The target was UPF0310 protein BN000_01237, from Bacillales.

Target sequence: MNKRYWIGIVSEEHVRLGEKGGFAQLCHGKCAPLKKMKEGDGLIYYSTKTKYPDGYPLQSFTAIGTVKTGDVYRYEMSPEFIPYRIDIEYQPCQNVKYSSIKPMLKFPKEYDNIGLVFRRGQFEIKQEDFITIATAMGVTFHGMGIQI

Starting binder: SLNEKTVEFFQENFDPDQGETIKDAYEETEDEGEDAFFKKLAKILLEVVDYLKENPDDIDEEIKSDAKALPASIKFLKDNGLYDIADALLERLQ

Predicted structure:
């Protein structure tokens, strides 16, 4: 099975809402980022800040899980905001500061300006980097369905 | 040092992920002299300007921190003698 592995950039506040509800929203509720992800894909959240607009820098990996069915659906949060969602099986984990594991990651070295990559709201990483981050977050690979 | 002062300015005034990118550029060039850092800094800042020009409708207002920080950044660069970088940014913004 050719699973893909994704980083989603979401404030910690919204990560916790999605974790409680078993879903992901990316890129301000857009459909296209979610459509790239398929059943069994890995998702790690990275949170630049605790919340917007008045939160604090966090710059940490804050959640991890796998895509359940891959079905993308609309959810009415309010009459004015009906974002797209995808369901995630989240794993218990601990936050990990990006700076603490950055030297062990490949993807930061693959871009001239990693800060702009984070600004895009979603990007793909290799399984090697997913495993490195998951291990640092305290997640077991049996729980994620990943063979080493 | 001017390099350290510059890193601190951008960490405080730019998006945190851009601040980290600039800090990385400083650390990568620490043994290569002052000019090596400022060359990387110029490249990073011009890439931010290009991104903002290419994505004028991207992101909500609360995430446009780099665009709002650009005038103060140019002033900081001029106040600290980094005129070549400041001029490059001004030219690119036109």
């Amino acid at each position: 099975m050719n699973k893909r592995y994704w980083i989603g950039i979401v404030s910690e506040e919204h990560v916790r809402l999605g974790e409680k509800g078993g879903f992901a929203q990316l890129c301000h509720g857009k459909c296209a980022p979610l459509k790239k992800m398929k059943e069994g894909d890995g998702l790690i959240y990275y949170s630049t800040k605790t919340k917007y607009p008045d939160g604090y820098p966090l710059q940490s990996f804050t959640a991890i899980g796998t895509v359940k069915t891959g079905d993308v659906y609309r959810y009415e949060m309010s009459p004015e905001f009906i974002p797209y969602r995808i369901d995630i099986e989240y794993q218990p984990c601990q936050n990990v500061k990006y700076s603490s594991i950055k030297p062990m990651l490949k993807f930061p070295k693959e871009y001239d300006n990693i800060g702009l990559v984070f600004r895009r709201g979603q990007f793909e990483i290799k399984q090697e980097d997913f495993i490195t981050i998951a291990t640092a977050m305290g997640v077991t690979f049996h729980g994620m369905g990943i063979q080493i | 040092s001017l390099n350290e002062k510059t890193v601190e300015f951008f960490q405080e005034n730019f998006d945190p992920d851009q601040g980290e990118t600039i800090k990385d550029a400083y650390e990568e060039t620490e043994d290569e002299g002052e000019d090596a850092f400022f060359k990387k800094l110029a490249k990073i800042l011009l890439e931010v300007v290009d991104y903002l020009k290419e994505n004028p409708d991207d992101i909500d207002e609360e995430i446009k921190s780099d665009a709002k920080a650009l005038p103060a950044s140019i002033k900081f660069l001029k106040d600290n003698g980094l005129y070549d970088i400041a001029d490059a940014l001004l030219e690119r913004l036109q």

Every structure and every change in binding described here came from computation, and none from measurement.

## Round 1: position 17

Let us begin in the binder's second helix with p.Asp17Leu, which was predicted to be severely damaging. Asp17 had hydrogen-bonded to the target's Tyr46 and Thr48 while resting against both and against Phe118. With leucine, no reliable complex could be modelled. Leucine is similar in size but has no polar side-chain atoms, so it probably left those target hydroxyls without a partner.

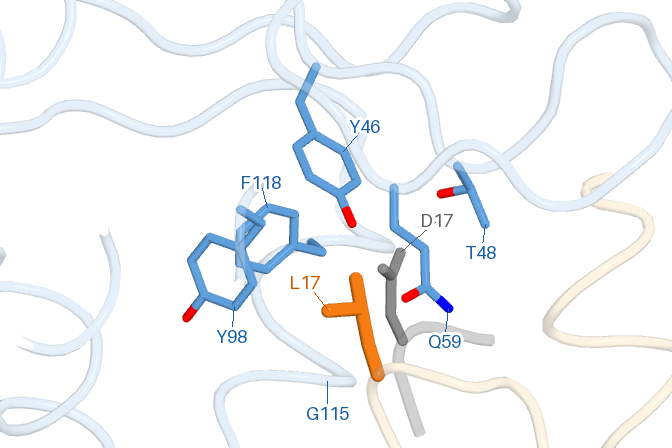
The close-up shows p.Asp17Leu near Tyr46, Thr48 and Phe118, with the old side chain in gray, the new one in orange and target residues in blue. Each close-up shows one of several predicted models, with close polar atoms joined by dashes; the description keeps to bonds found in a majority of the models.

## Round 2: position 20

Further along that helix, p.Glu20Pro was also predicted to be highly damaging. Glu20 had formed a salt bridge with the target's Lys102, and the mutant could not be placed with confidence. Proline removes the charge, but it also lacks the backbone NH that helices depend on. This round alone could not separate those effects.

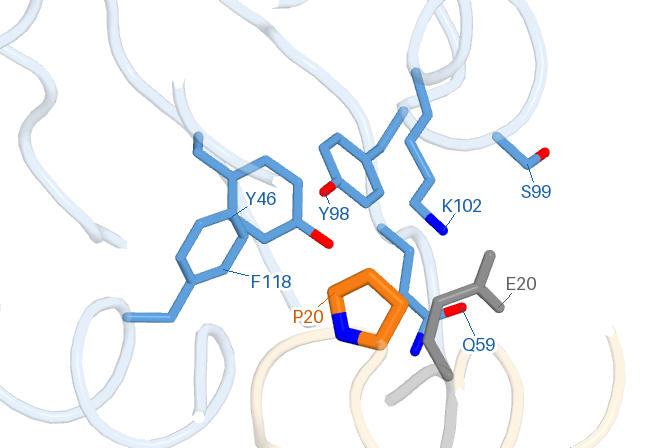
Here p.Glu20Pro appears with target residues Gln59, Tyr98 and Lys102.

## Round 3: position 18

The prediction for p.Gln18His, again in helix 2, was damaging, though less severely. Gln18 had hydrogen-bonded to the target's Asn113 and lain against Gly115. Histidine gave no trustworthy binding arrangement. A glycine lets a partner come very close to the target's backbone, and a rigid ring may have fitted there less easily than a flexible chain.

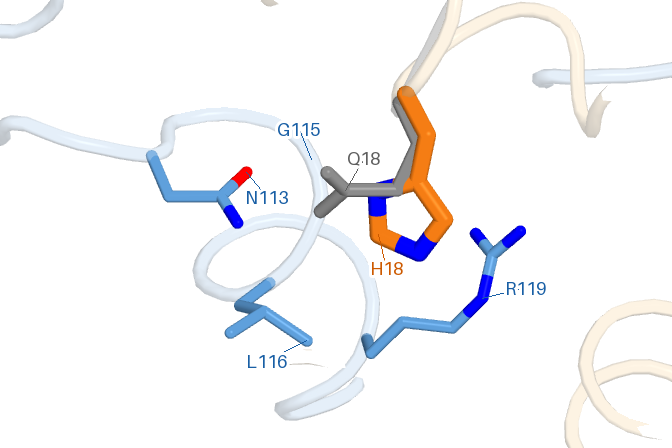
This view places p.Gln18His beside the target's Asn113, Gly115 and Leu116.

## Round 4: position 17

Next came p.Asp17Phe, predicted to be very damaging. You might have expected an aromatic ring to suit the target's Tyr46 and Phe118, yet the model found no convincing complex. Phenylalanine could not reproduce the aspartate's hydrogen bonds to Tyr46 and Thr48, and its bulk may have added to the difficulty.

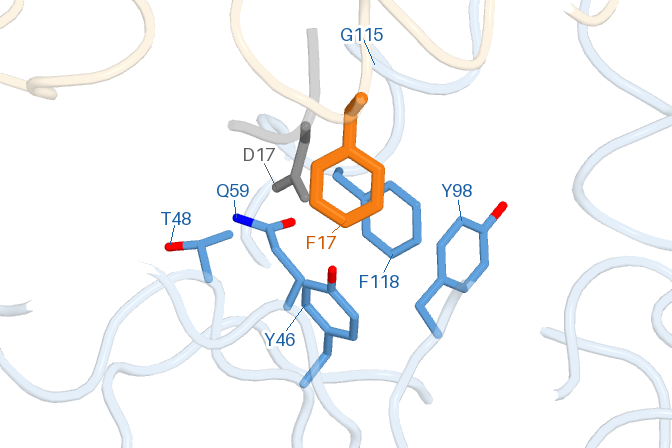
The p.Asp17Phe mutation is drawn with the target's Tyr46, Thr48 and Phe118.

## Round 5: position 17

What about a polar replacement, p.Asp17Gln? It too was predicted to be severely damaging, and the binder's placement became uncertain. Glutamine can form hydrogen bonds, but it is longer than aspartate and uncharged. Polarity alone was apparently insufficient to engage the target's Tyr46 and Thr48.

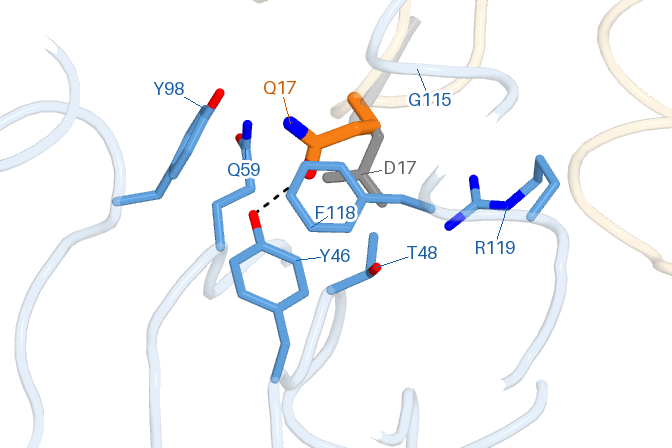
Target residues Tyr46, Thr48, Phe118 and Arg119 accompany p.Asp17Gln.

## Round 6: position 17

Trimming the side chain with p.Asp17Ala was likewise predicted to be highly damaging. Again, no dependable complex emerged. Alanine is too small to make crowding a likely cause, which suggested that the aspartate's own interactions with the target's Tyr46 and Thr48 were helping to hold the binder in place.

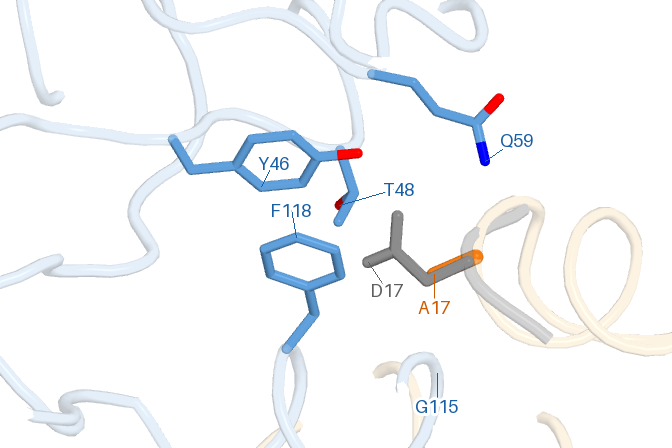
Here p.Asp17Ala is shown near the target's Tyr46, Thr48 and Phe118.

## Round 7: position 21

One helical turn along, p.Thr21Asp was predicted to be damaging. Thr21 had touched the target's Asn113 and hydrogen-bonded to the backbone of Gly115. Aspartate kept both interactions and added contact with Ile114, including a bond to its backbone.

Elsewhere, the binder's Asp17 gained a hydrogen bond to the target's Gln59, binder Tyr51 gained one to the Arg119 backbone, and binder Asp60 met His28. Meanwhile, binder Gln18 lost its bond to Asn113, and Glu20 its salt bridge to Lys102. These exchanges did not clearly explain the outcome, although partly burying a charge may have been costly.

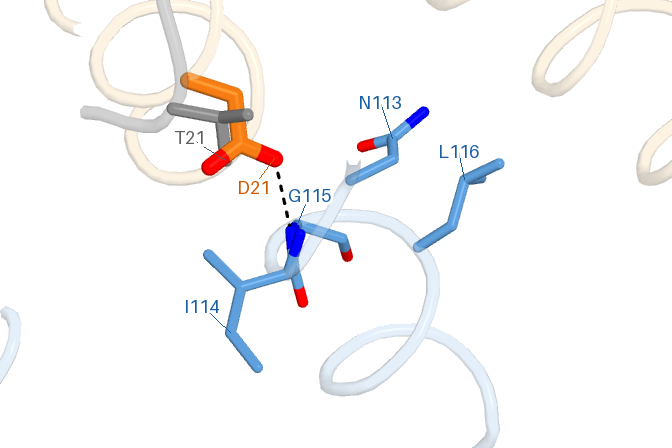
The close-up shows p.Thr21Asp with target residues Asn113, Ile114 and Gly115.

## Round 8: position 51

Turning to helix 3, p.Tyr51Glu came out as damaging in the prediction. The tyrosine had leaned against the target's Leu116 and Arg119, whereas glutamate kept only the leucine contact. No salt bridge to the arginine appeared. A broad aromatic ring probably covered this partly hydrophobic surface better than a carboxylate could.

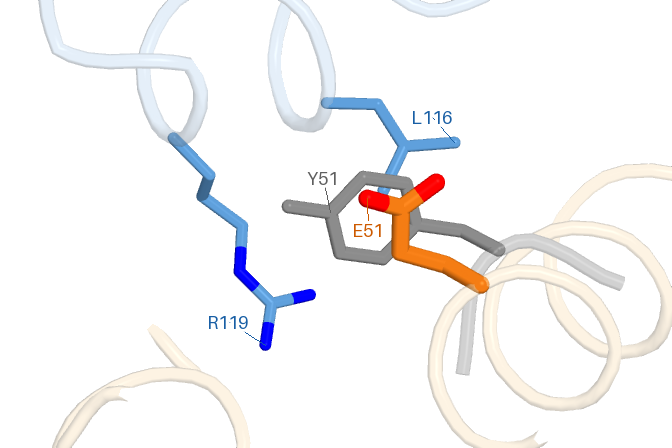
This view shows p.Tyr51Glu alongside the target's Leu116 and Arg119.

## Round 9: position 20

Back in helix 2, p.Glu20Ala was predicted to be tolerated, with essentially no change. The salt bridge to the target's Lys102 disappeared, and alanine only grazed Gln59. So that bridge seemed dispensable, and the earlier proline result more likely reflected a disturbed backbone. The starting design remained the current lead.

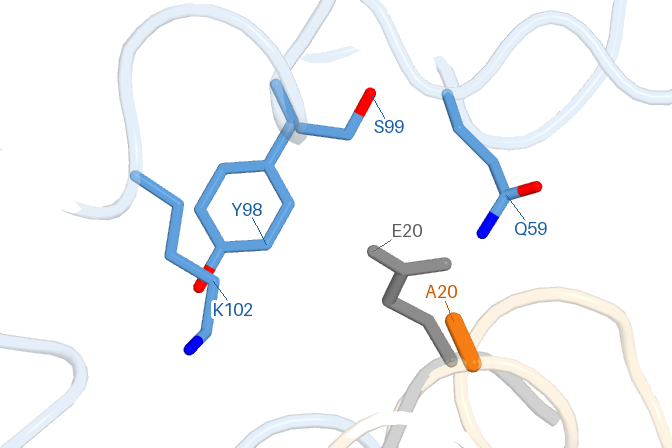
Target residues Gln59 and Lys102 are drawn with p.Glu20Ala.

## Round 10: position 18

With p.Gln18Met, the change was predicted to be highly advantageous. Methionine gave up the hydrogen bond to the target's Asn113, stayed against Gly115 and reached Leu116. Its flexible, nonpolar chain plausibly suited this patch better than either glutamine's amide or histidine's ring.

The wider interface shifted too. Binder Pro16 gained contact with the target's Lys49, and binder Asp17 added a hydrogen bond to Gln59 and a salt bridge to Arg119. That arginine lost its contact with the binder's Tyr51 and its bridge to Asp66. Some of the benefit may have come from this rearrangement. The mutant became the current lead and the basis for the next round.

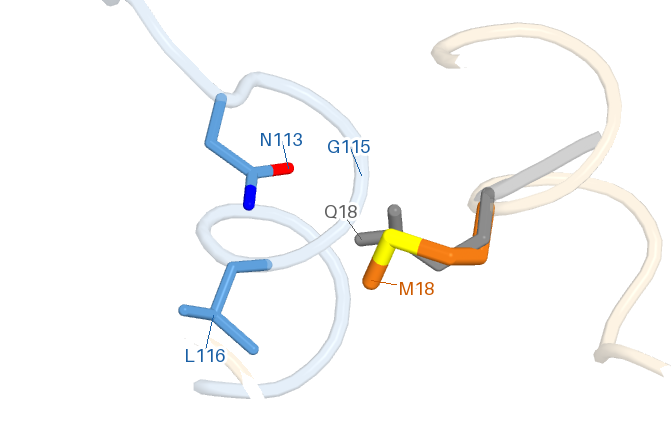
Here p.Gln18Met appears beside the target's Asn113, Gly115 and Leu116.

## Round 11: position 59

In the binder loop preceding helix 4, p.Ile59Glu was predicted to be severely damaging relative to the current lead. Isoleucine had nestled against the target's His28, but glutamate hardly reached it. The binder's Asp60 now touched and hydrogen-bonded to that histidine.

The target's Arg119 lost its salt bridges to binder Asp17 and Asp60 and paired with Asp66 again, while binder Pro16 lost contact with Lys49. The hydrophobic isoleucine had probably steadied the loop in a position that supported those interactions.

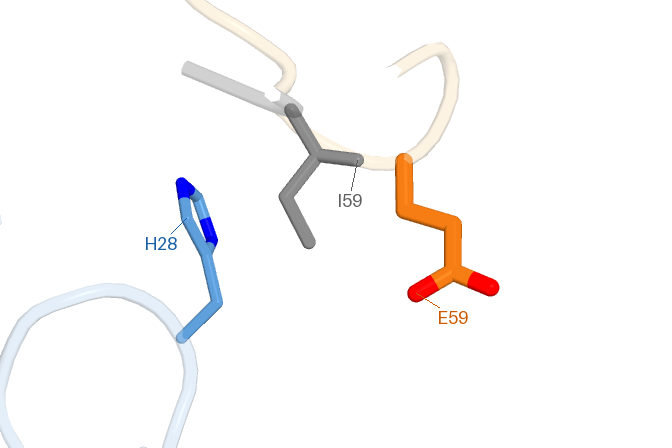
The p.Ile59Glu mutation is shown with the target's His28.

## Round 12: position 16

Near the start of helix 2, p.Pro16Lys was predicted to be very damaging. Pro16 had fitted against the target's Thr48, Lys49, Pro57 and Gln59, with its backbone hydrogen-bonded to Gln59. Lysine left the complex without a credible model. A long, charged chain was probably a poor substitute for the compact ring, particularly near the target's own Lys49.

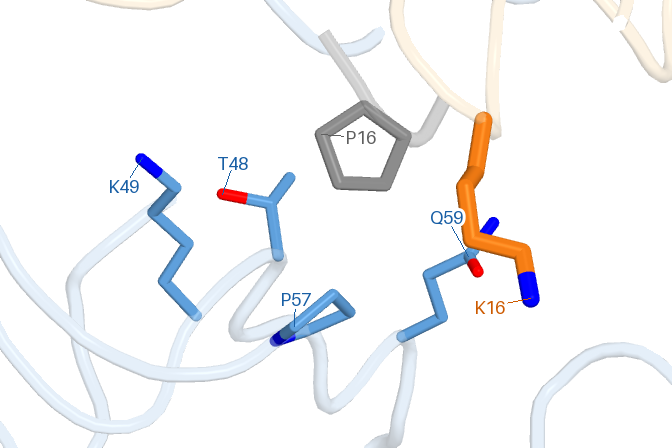
This close-up shows p.Pro16Lys among target residues Thr48, Lys49, Pro57 and Gln59.

## Round 13: position 15

For p.Asp15Thr, in the loop just before that helix, the prediction was again severely damaging. Asp15 had lain against the target's Arg119 and formed a salt bridge with it. The threonine mutant could not be positioned reliably. Losing the negative charge was a plausible cause, though aspartate can also stabilize the beginning of a helix.

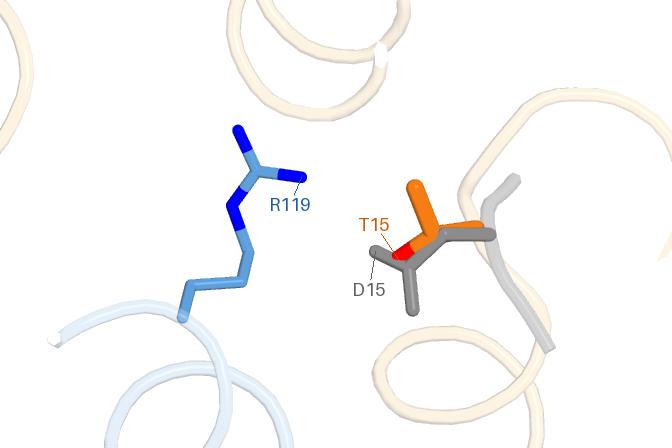
The target's Arg119 is drawn with p.Asp15Thr.

## Round 14: position 16

An uncharged substitution, p.Pro16Met, was predicted to be highly damaging as well, and no convincing bound structure resulted. Charge alone therefore could not account for both results at this position. Proline's compact shape against the target's Thr48, Lys49, Pro57 and Gln59, or its restraint of the binder's backbone, was the more likely requirement.

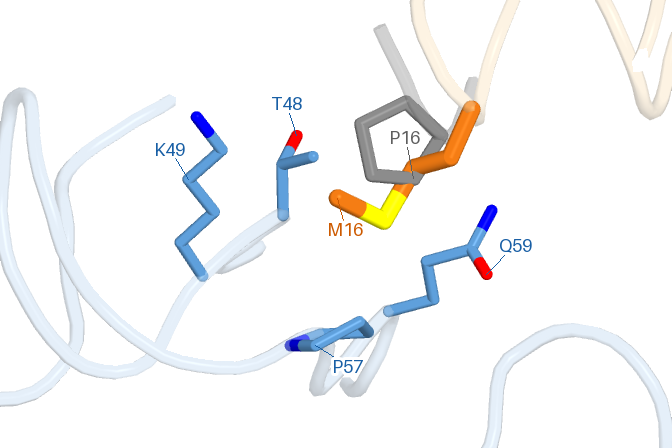
Here p.Pro16Met is shown with the target's Thr48, Lys49, Pro57 and Gln59.

## Round 15: position 20

Then came p.Glu20Thr, which was predicted to be tolerated, leaving binding about the same. Threonine exchanged the salt bridge to the target's Lys102 for a hydrogen bond to Gln59. As with alanine, the position seemed able to accept a shorter side chain. The current lead kept its glutamate.

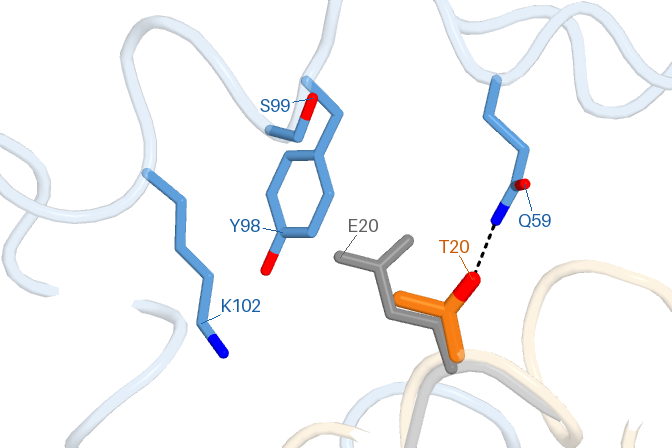
This view shows p.Glu20Thr with target residues Gln59 and Lys102.

## Round 16: position 60

In the loop before helix 4, p.Asp60Phe was predicted to be severely damaging. Aspartate had formed a salt bridge with the target's Arg119. Phenylalanine instead settled against His28, and the binder's Ile59 lost its contact there. Binder Asp17 also lost its links to Gln59 and Arg119, while Asp66 regained a bridge to the arginine. As in round 11, altering this loop appeared to unsettle a distant part of the interface.

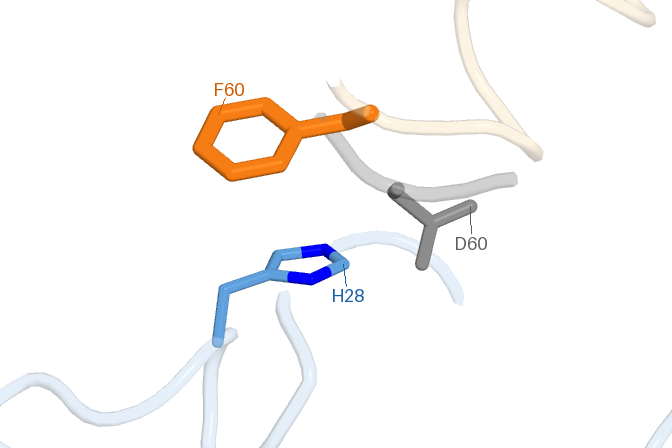
The p.Asp60Phe mutation appears beside the target's His28, with the old binder laid onto the new pose.

## Round 17: position 17

The mutation p.Asp17Thr was predicted to be highly damaging. In the current lead, Asp17 hydrogen-bonded to the target's Tyr46, Thr48 and Gln59, touched Phe118 and formed a salt bridge with Arg119. With threonine, the placement was no longer trustworthy. A small polar group apparently could not stand in for the carboxylate, which every replacement tried here had lacked.

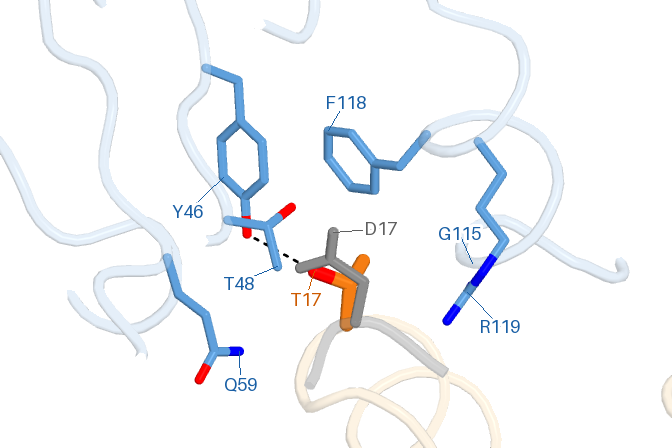
Target residues Tyr46, Thr48, Gln59 and Arg119 are drawn with p.Asp17Thr.

## Round 18: position 20

Shortening the acidic side chain with p.Glu20Asp was predicted to be advantageous. Aspartate gave up the salt bridge to the target's Lys102 and hydrogen-bonded to Gln59. Threonine had made the same exchange without a gain, so that bond alone did not explain the result. Combining short reach with a negative charge may have helped. This mutant became the current lead.

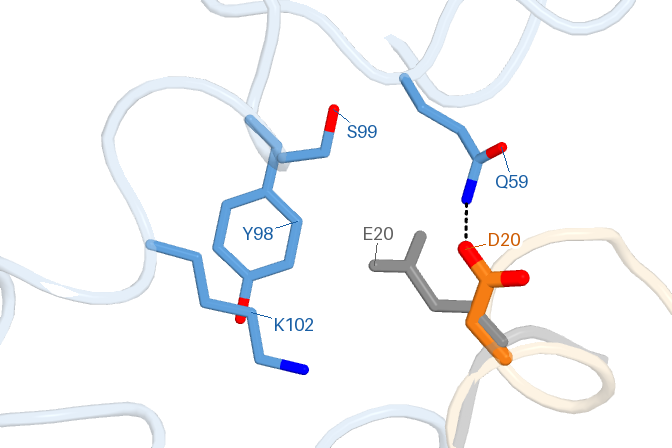
The close-up shows p.Glu20Asp near the target's Gln59 and Lys102.

## What the predictions favored

The best design overall carried p.Gln18Met and p.Glu20Asp. It was predicted to bind far better than the starting design, with a confidently modelled interface.

Final binder: SLNEKTVEFFQENFDPDMGDTIKDAYEETEDEGEDAFFKKLAKILLEVVDYLKENPDDIDEEIKSDAKALPASIKFLKDNGLYDIADALLERLQ

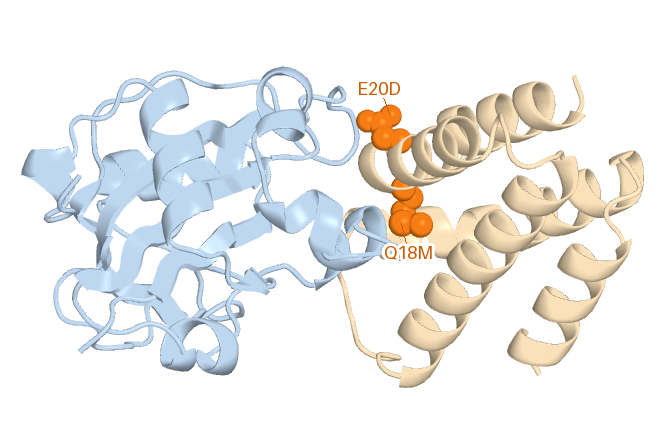
The whole final complex is shown with the target in pale blue, the binder in pale orange and the side chains that differ from the start as orange spheres.

So what did this target want? The predictions favored a binder centered on Asp15, Pro16 and Asp17: an acid beside the target's Arg119, a compact ring against Thr48, Lys49, Pro57 and Gln59, and a short carboxylate linking Tyr46, Thr48, Gln59 and Arg119. Every replacement tried at those binder positions was predicted to be severely damaging.

Alongside them, the models preferred flexible, nonpolar methionine at binder position 18, against the target's Gly115 and Leu116. Position 20 was more forgiving, with aspartate doing best and bonding to target Gln59. Threonine was favored at 21, by the target's Gly115 backbone, and aromatic tyrosine at 51, over target Leu116. The loop before helix 4 did best with hydrophobic Ile59 against the target's His28 and acidic Asp60 paired with Arg119.

Other modelled contacts went untested, including salt bridges from binder Asp24, Lys43 and Glu62 to target Lys102, Asp112 and Lys49, respectively. The predictions argued against removing the binder's charges at 15, 17 or 60, giving up Pro16, placing histidine at 18 or proline at 20, and introducing acids at 21, 51 or 59.